# Fitting an antibody to a MaoC-like domain

A protein strand asks for two kinds of chemistry at once: its backbone needs precisely placed hydrogen-bond partners, while its side chains need neighbors of suitable shape and charge. On this MaoC-like domain-containing protein from Hyphomicrobiales, the site combined such a strand with a second one, nearby loops and helices, and mixed oily leucines with lysine, arginine and glutamate.

Target: MIAAEGSPAPLDWPNAGEAIGGQDFGPFERETLVRYALVSGDDNPLHLDPEAAKAAGLAGPPVHGMLMLSCFEPLIMGWRRDLFITRLSAKFLRPLLAGEGIRVLGRVLRSQKVPKLELVLRLTARGPNDDLVILAEATVLLKNTSPLS

Starting antibody Fv: VH: QVQLQESGPGLVKPSETLSLTCTVSGGSIDRMFIYYGWIRQPPGKGLEWIGSILAGEITNYNPSLKSRVTISVDTSKNQFSLKMNSMTAADTAVYYCARPPDDDDGGIVDFNSDNYAYWGQGTLVTVSS VL: QSALTQPPSVSGAPGQRVAISCTGSSANIGAFIPVHWYQQLPRTAPKLLIYGGNNRPSGVPDRFSGSQSGTSASLVITGLQPEDEADYFCQSNRFSNGDVVFGTGTKVTVL

Computed backbone of the complex, before any changes:
């Protein structure tokens, strides 16, 4: 049986308060930070050199903020593959050190069907001892909105 | 323009709980990346940060005060509040509520750049029997 | 939490330059921890004077400037005016957790 194309997209459109679930990322080892520096071009010694990190008052090199932010997309795609992010805003609350990992969580903050299928998601990344590392907000749209005709 | 106004008792007895409220006008308190803070200043002395609240629920407190401080938000009244237990004469001070400048919507914001652009006028709280 | 260290007082005549130091440790003043400055006139609330190390909010005269290097920051007032007589506080955030740290305060006297 071949599935009909253009299935109506939003019969189960999420409501505000709905959880996205959680996912763990890392640990982010020093080797990972070196590879990220090469690929991204962010080779700031703070992230790579223990002496630079010590000079900044840290016990070790902190993980790149943008590397951690990249973990929100896999969380969202693991929840629903039919979404894409149109906006991401984030506040870093404390550093995460090399060798540590994060647990990323999300929930629907706002849900809209009209004039378009849009969600606003609250996202968090927490490190060791459940310390909040990132607070973020993502606006997502449905990739393949079907006509309601 | 955003304005902040502290309210609460000017006199508190030793061992009792201080309860102060900060009313925000000229803007919504329901802002995701805005810290709302409490700072105090004993007469003739310097500023001491008490704590802050982000996104209505994420608190950060001065370690020396943490065991007796609670900060909370009431978005329906556009207010945030301070409760401080077990008051002593050493807690006599002017108490200020404060807030950072308007946020940069849609941006990436570092935590270690937080500052306070908007302050209430301050309220003197005296702890005396 | 240790306060940032400031001199208790500095003074100058009108038109002179004064500088106020703010000294911390690598944990609260460093390459990645901007310092902010507040002016407090007598019996008033503090007012943000300098943020992010050297940025002036609208309405703050350009005779006020900030700088920082290592574990220290400095507020400089050039062309000192009588109305600059006030208390000045620096402020930073602890890098490891975002805790707010104020300086001990400096009284500026205009002679």

All structures here were modeled, and every verdict on binding is a prediction from those models rather than a measurement. Antibody residues are marked VH or VL and numbered sequentially along each chain; unmarked residues belong to the target. Each mutant was built on and compared with the best design so far, called the template.

## VH Ile108Met

In CDR-H3, VH Ile108 rested against the target's Ala90 and Phe92. Substituting methionine was predicted to be neutral, and the template stood. The longer side chain also reached Leu69 and Leu88, but VH Met32 lost touch with Ala136. Extra hydrophobic reach brought no evident net gain.

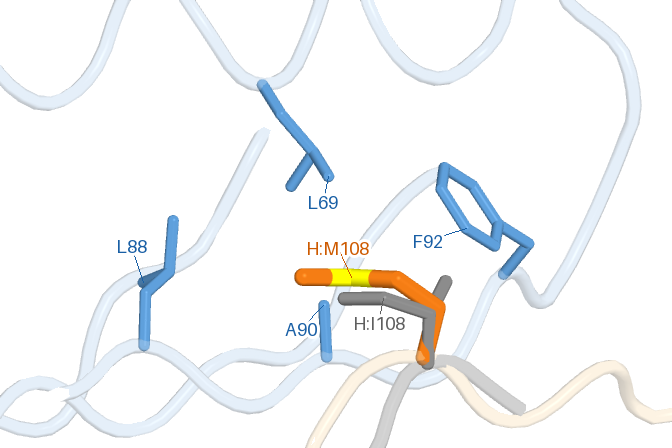
VH Ile108Met beside Leu69, Leu88, Ala90 and Phe92, with the old side chain gray, the new one orange and target residues blue. In every panel, a dashed line is a polar contact in that particular model; the text goes by what most predictions agree on, which may be fewer bonds.

## VH Phe111Leu

VH Phe111, also in CDR-H3, lay against Phe92, Leu93 and Pro95 and made a backbone hydrogen bond with Phe92. Leucine was predicted to be harmless but was not adopted. It lost the hydrogen bond, kept the packing and added Arg94, suggesting that the aromatic ring was dispensable.

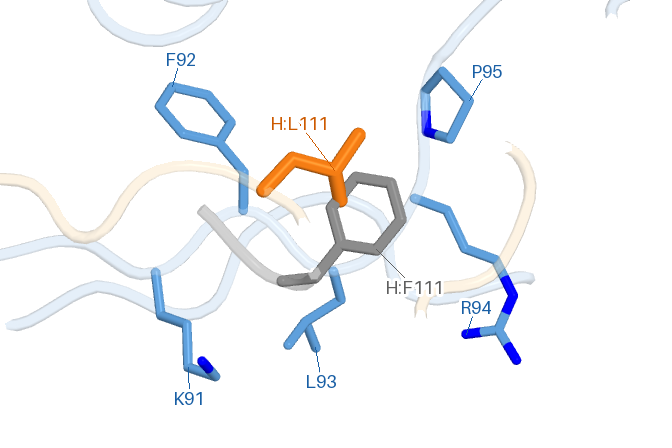
VH Phe111Leu with the target stretch from Lys91 to Pro95.

## VH Leu54Gly and VL Asn97Asp

VH Leu54 in CDR-H2 nestled against Lys91, Leu93 and Leu135, while VL Asn97 in CDR-L3 only grazed Leu93 and Arg94. This mutant was predicted to destabilize the complex severely and was discarded.

Glycine held no steady contact, and the aspartate merely brushed Leu93. Nearby, VH Glu57 lost its salt bridge to Arg122 and VH Ile58 left Leu135. Removing the leucine side chain probably loosened CDR-H2, although the VL substitution may have contributed.

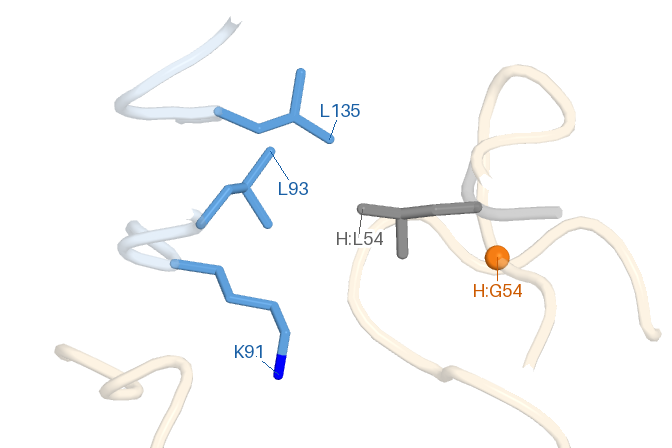
VH Leu54Gly with Lys91, Leu93 and Leu135.

## VH Gly107Gln

VH Gly107 in CDR-H3 shared a backbone hydrogen bond with Ala90. With glutamine there, the design performed about the same in silico, so the template was retained. The bond survived, as it can when only main-chain atoms are involved, and the added side chain found no partner.

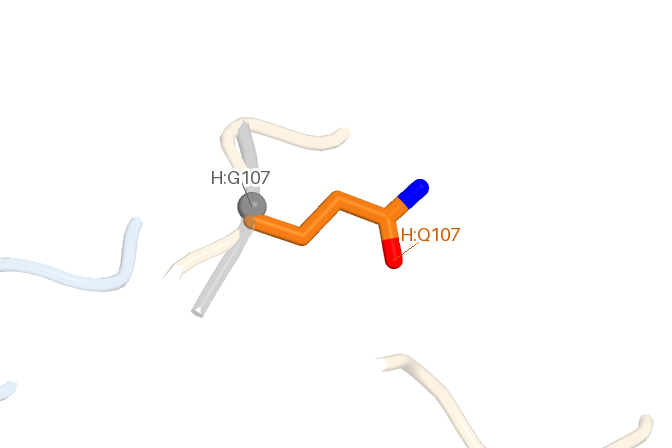
VH Gly107Gln, with no target residue near enough to be drawn.

## VH Asp110Lys and VH Phe111Gln

In CDR-H3, VH Asp110 skimmed Lys91 and Phe92, while VH Phe111 bonded to the Phe92 backbone and covered Phe92, Leu93 and Pro95. Together, the substitutions were predicted to stabilize the complex, and this mutant became the template.

VH Lys110 formed backbone hydrogen bonds with Ala90 and Phe92 and packed against Ala90 and Lys91, whereas VH Gln111 made only glancing contact. VH Ile108 took over the Ala90 bond from VH Gly107, and VH Val109 settled on Phe92. The loop seemed to have slid into a better register along the strand, though neither substitution can be credited alone.

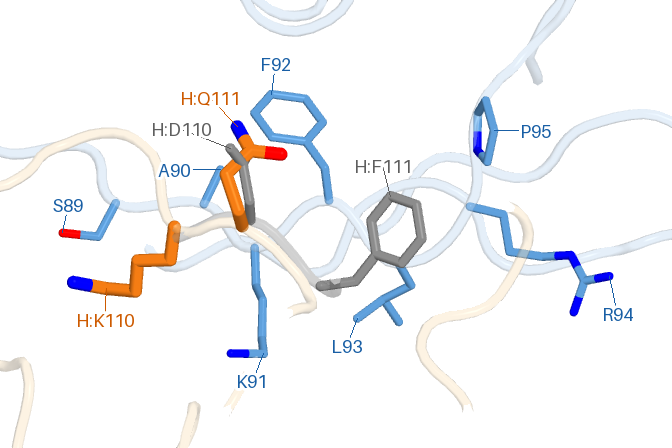
VH Asp110Lys and VH Phe111Gln along the target stretch from Ser89 to Pro95.

## VH Gly107Asn and VL Phe95Trp

VH Gly107 now only brushed Ser89, and VL Phe95 in CDR-L3 leaned on Ala56 and Leu58. The mutant underperformed in silico and was set aside.

The asparagine gained nothing. Tryptophan kept Leu58 but exchanged Ala56 for Pro95, and VL Ser26 lost its hold on Ala55. The larger ring may have nudged VL away from that helix, though the asparagine's share is unknown.

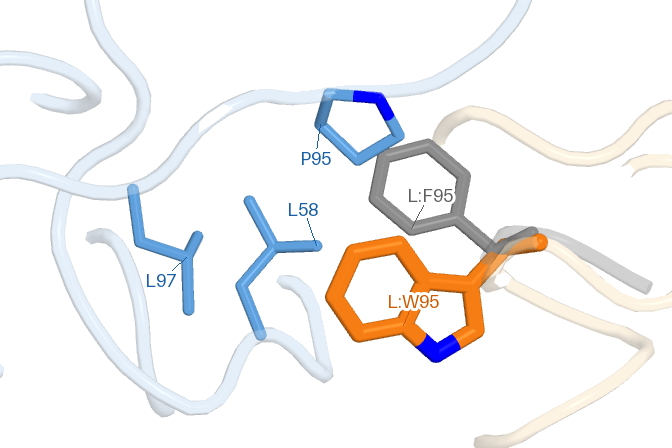
VL Phe95Trp near Leu58, Pro95 and Leu97, with the old binder laid onto the new pose.

## VH Met32Phe and VH Asp105Tyr

VH Met32 in CDR-H1 lay across Arg122, Leu135 and Glu137; VH Asp105 in CDR-H3 had no stable target partner. The pair was predicted to be strongly deleterious and was dropped.

Phenylalanine kept the methionine's contacts and added Ala136, while tyrosine remained unengaged. Elsewhere, packing on Ala90, Ala55 and Ala56 was lost. A rigid ring may have fitted less well than flexible methionine, or the aspartate may have mattered indirectly, but the contacts hardly explain so large a drop.

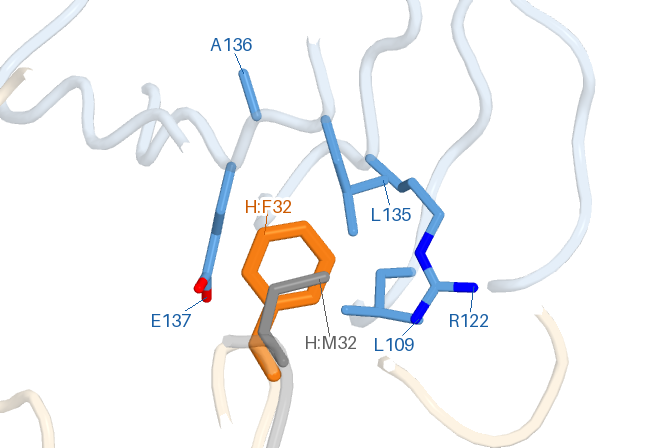
VH Met32Phe with Leu109, Arg122, Leu135, Ala136 and Glu137.

## VH Phe33Asn and VH Lys110Thr

VH Phe33 in CDR-H1 spanned two strands, covering Ser89 to Lys91 and Leu135 to Glu137. VH Lys110 bonded to the backbone of Ala90 and Phe92. Replacing both was predicted to be very harmful, leaving the template unchanged.

Asparagine made hydrogen bonds to Ser89 and Lys91 but gave up the ring's packing. Threonine only packed on Phe92, and the CDR-H3 pairing shifted toward Leu88. The new polar contacts apparently could not repay the lost hydrophobic cover, the altered register, or both.

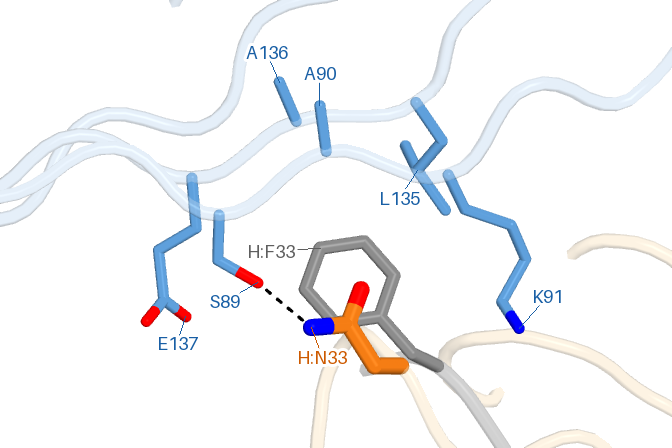
VH Phe33Asn facing Ser89 to Lys91 and Leu135 to Glu137.

## VH Leu54Phe and VH Asp105Phe

VH Leu54 sat against Lys91, Leu93 and Leu135, and VH Asp105 still lacked a steady contact. This mutant badly underperformed in silico and was not kept.

VH Phe54 touched the same residues as leucine, and VH Phe105 reached Arg87. However, VH Phe33 left Leu135, VH Val109 left Phe92, and VH Ile108 lost its backbone bond. Crowding at VH position 54 is plausible, but so is a cost of replacing VH Asp105, since both mutants with a ring there fared poorly.

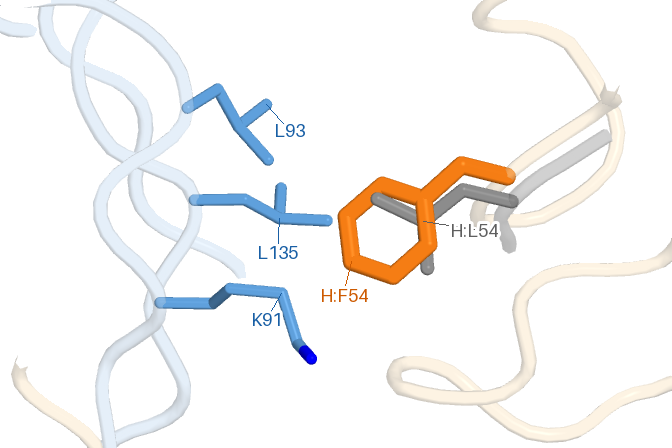
VH Leu54Phe with Lys91, Leu93 and Leu135.

## VH Glu57Asp

VH Glu57 in CDR-H2 formed a salt bridge with Arg122. Shortening it to aspartate was predicted to be beneficial, making this the new template.

The salt bridge persisted, the VH Ala55 backbone gained a hydrogen bond to Arg122, and VH Tyr35 reached Leu93. The shorter acid probably drew the arginine closer to the loop. That seemingly outweighed losing the VH Lys110 bond to Phe92 and the VH Asn112 contacts with Leu93.

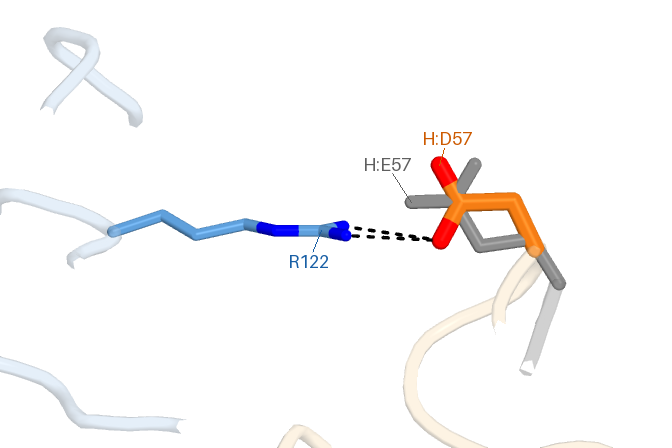
VH Glu57Asp beside Arg122.

## VH Ser113Thr and VL Phe32Tyr

VH Ser113 in CDR-H3 had no lasting target contact, while VL Phe32 in CDR-L1 rested on Leu46. The mutant outperformed the template in silico and replaced it.

Tyrosine kept Leu46, added Ala56 and made a hydrogen bond to Asn44, presumably through its hydroxyl. Threonine stayed off the target, yet VH Lys110 regained its bond to Phe92 and VH Asn112 returned to Leu93. The tyrosine offers the more direct explanation, but threonine may have helped shape CDR-H3.

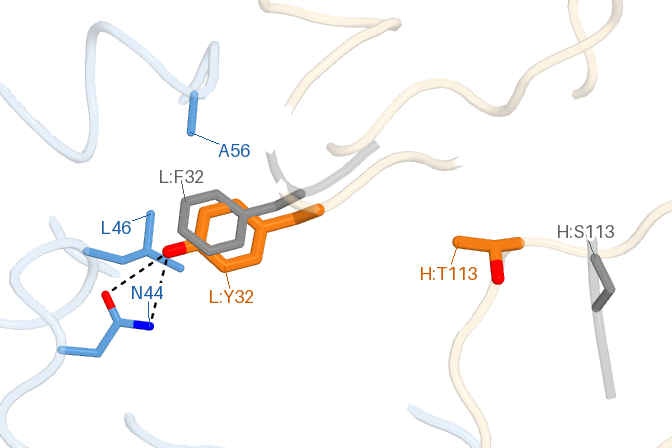
VH Ser113Thr and VL Phe32Tyr, shown with Asn44, Leu46 and Ala56.

## VH Tyr35His and VH Leu54Ile

VH Tyr35 in CDR-H1 packed against Lys91, and VH Leu54 against Leu93 and Leu135. These substitutions were predicted to be neutral, so neither was carried forward.

Histidine only skimmed Lys91 and Leu93, while isoleucine kept Leu135 and traded Leu93 for Lys91. The backbone hydrogen bond to Lys91 passed from VH Gln111 to VH Phe33. Unlike glycine or phenylalanine, isoleucine preserved leucine's size, which may explain the tolerance.

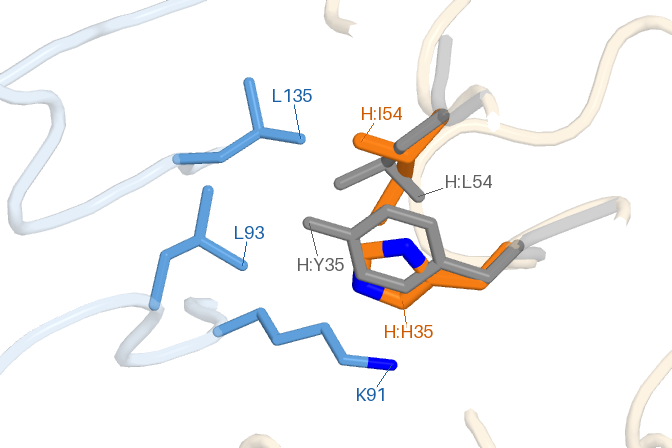
VH Tyr35His and VH Leu54Ile around Lys91, Leu93 and Leu135.

## VH Ile108Thr and VL Ser96Ala

VH Ile108 engaged Ala90 through its backbone, and VL Ser96 in CDR-L3 lightly touched Arg94 and Pro95. The changes were predicted to be harmless, and the template remained. Threonine preserved the backbone bond and alanine stayed peripheral, suggesting that neither original side chain contributed much.

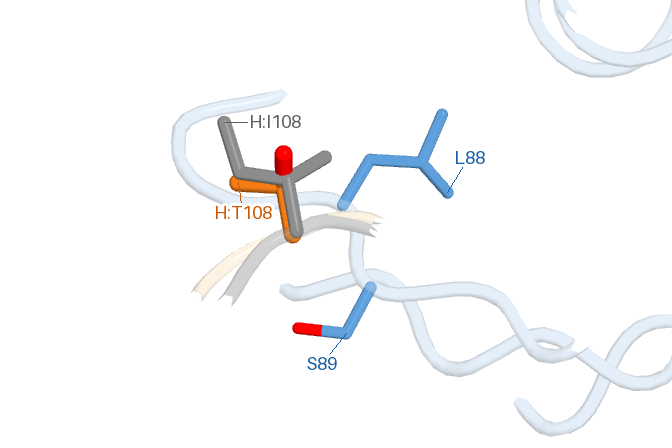
VH Ile108Thr near Leu88 and Ser89.

## VH Asp57Val and VH Val109Leu

VH Asp57 paired with Arg122, and VH Val109 in CDR-H3 sat on Phe92. This combination was predicted to destabilize the complex greatly and was rejected.

VH Val57 packed on Leu135, but the salt bridge vanished along with the VH Ala55 bond to Arg122. VH Leu109 kept Phe92 and reached Met66. Stripping the arginine of its partners was the likelier cause, although the bulkier leucine was never tested alone.

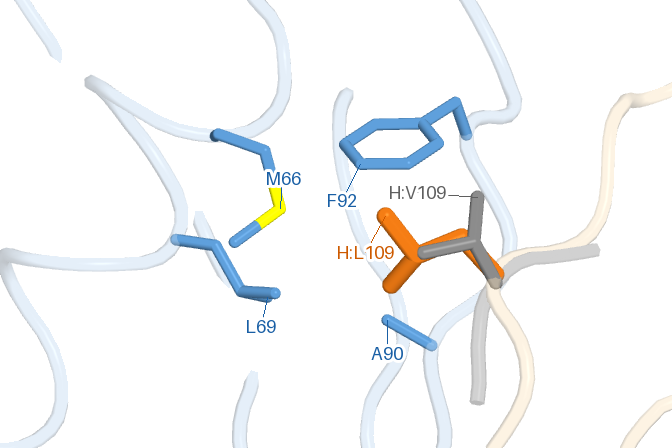
VH Val109Leu with Met66, Leu69, Ala90 and Phe92.

## The best design

The last template carried VH Glu57Asp, VH Asp110Lys, VH Phe111Gln, VH Ser113Thr and VL Phe32Tyr. It far outperformed the starting antibody in silico, and its interface was modeled with confidence.

Final sequence: VH: QVQLQESGPGLVKPSETLSLTCTVSGGSIDRMFIYYGWIRQPPGKGLEWIGSILAGDITNYNPSLKSRVTISVDTSKNQFSLKMNSMTAADTAVYYCARPPDDDDGGIVKQNTDNYAYWGQGTLVTVSS VL: QSALTQPPSVSGAPGQRVAISCTGSSANIGAYIPVHWYQQLPRTAPKLLIYGGNNRPSGVPDRFSGSQSGTSASLVITGLQPEDEADYFCQSNRFSNGDVVFGTGTKVTVL

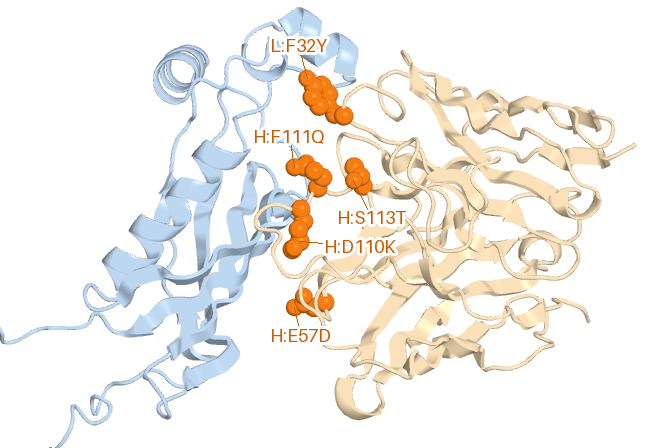
The final complex, with the target pale blue, the antibody pale orange and side chains that differ from the start as orange spheres.

## What this target wants

The predictions favored a CDR-H3 paired with the backbone of Ala90 and Phe92 through VH positions 108 and 110, a register that arrived with VH Lys110 and VH Gln111. Side-chain identity mattered little at VH position 108. VH Val109 covered Phe92, VH Asn112 held Leu93, and VH Asp114 paired with Lys91.

Around Leu135, the favored designs had flexible VH Met32, aromatic VH Phe33, VH Ile58, and leucine or isoleucine at VH position 54. Arg122 was best served by a short acid at VH position 57, the only improvement traced to a single substitution. On the helical side, the models favored VL Tyr32 against Leu46 and Asn44, with VL Phe95 on Ala56 and Leu58.

The predictions argued against removing the acid opposite Arg122, shrinking VH Phe33 or VH Leu54, and adding bulkier rings at VH positions 32, 54 and 105 or VL position 95. Each warning came from a paired substitution, so the individual blame remains uncertain.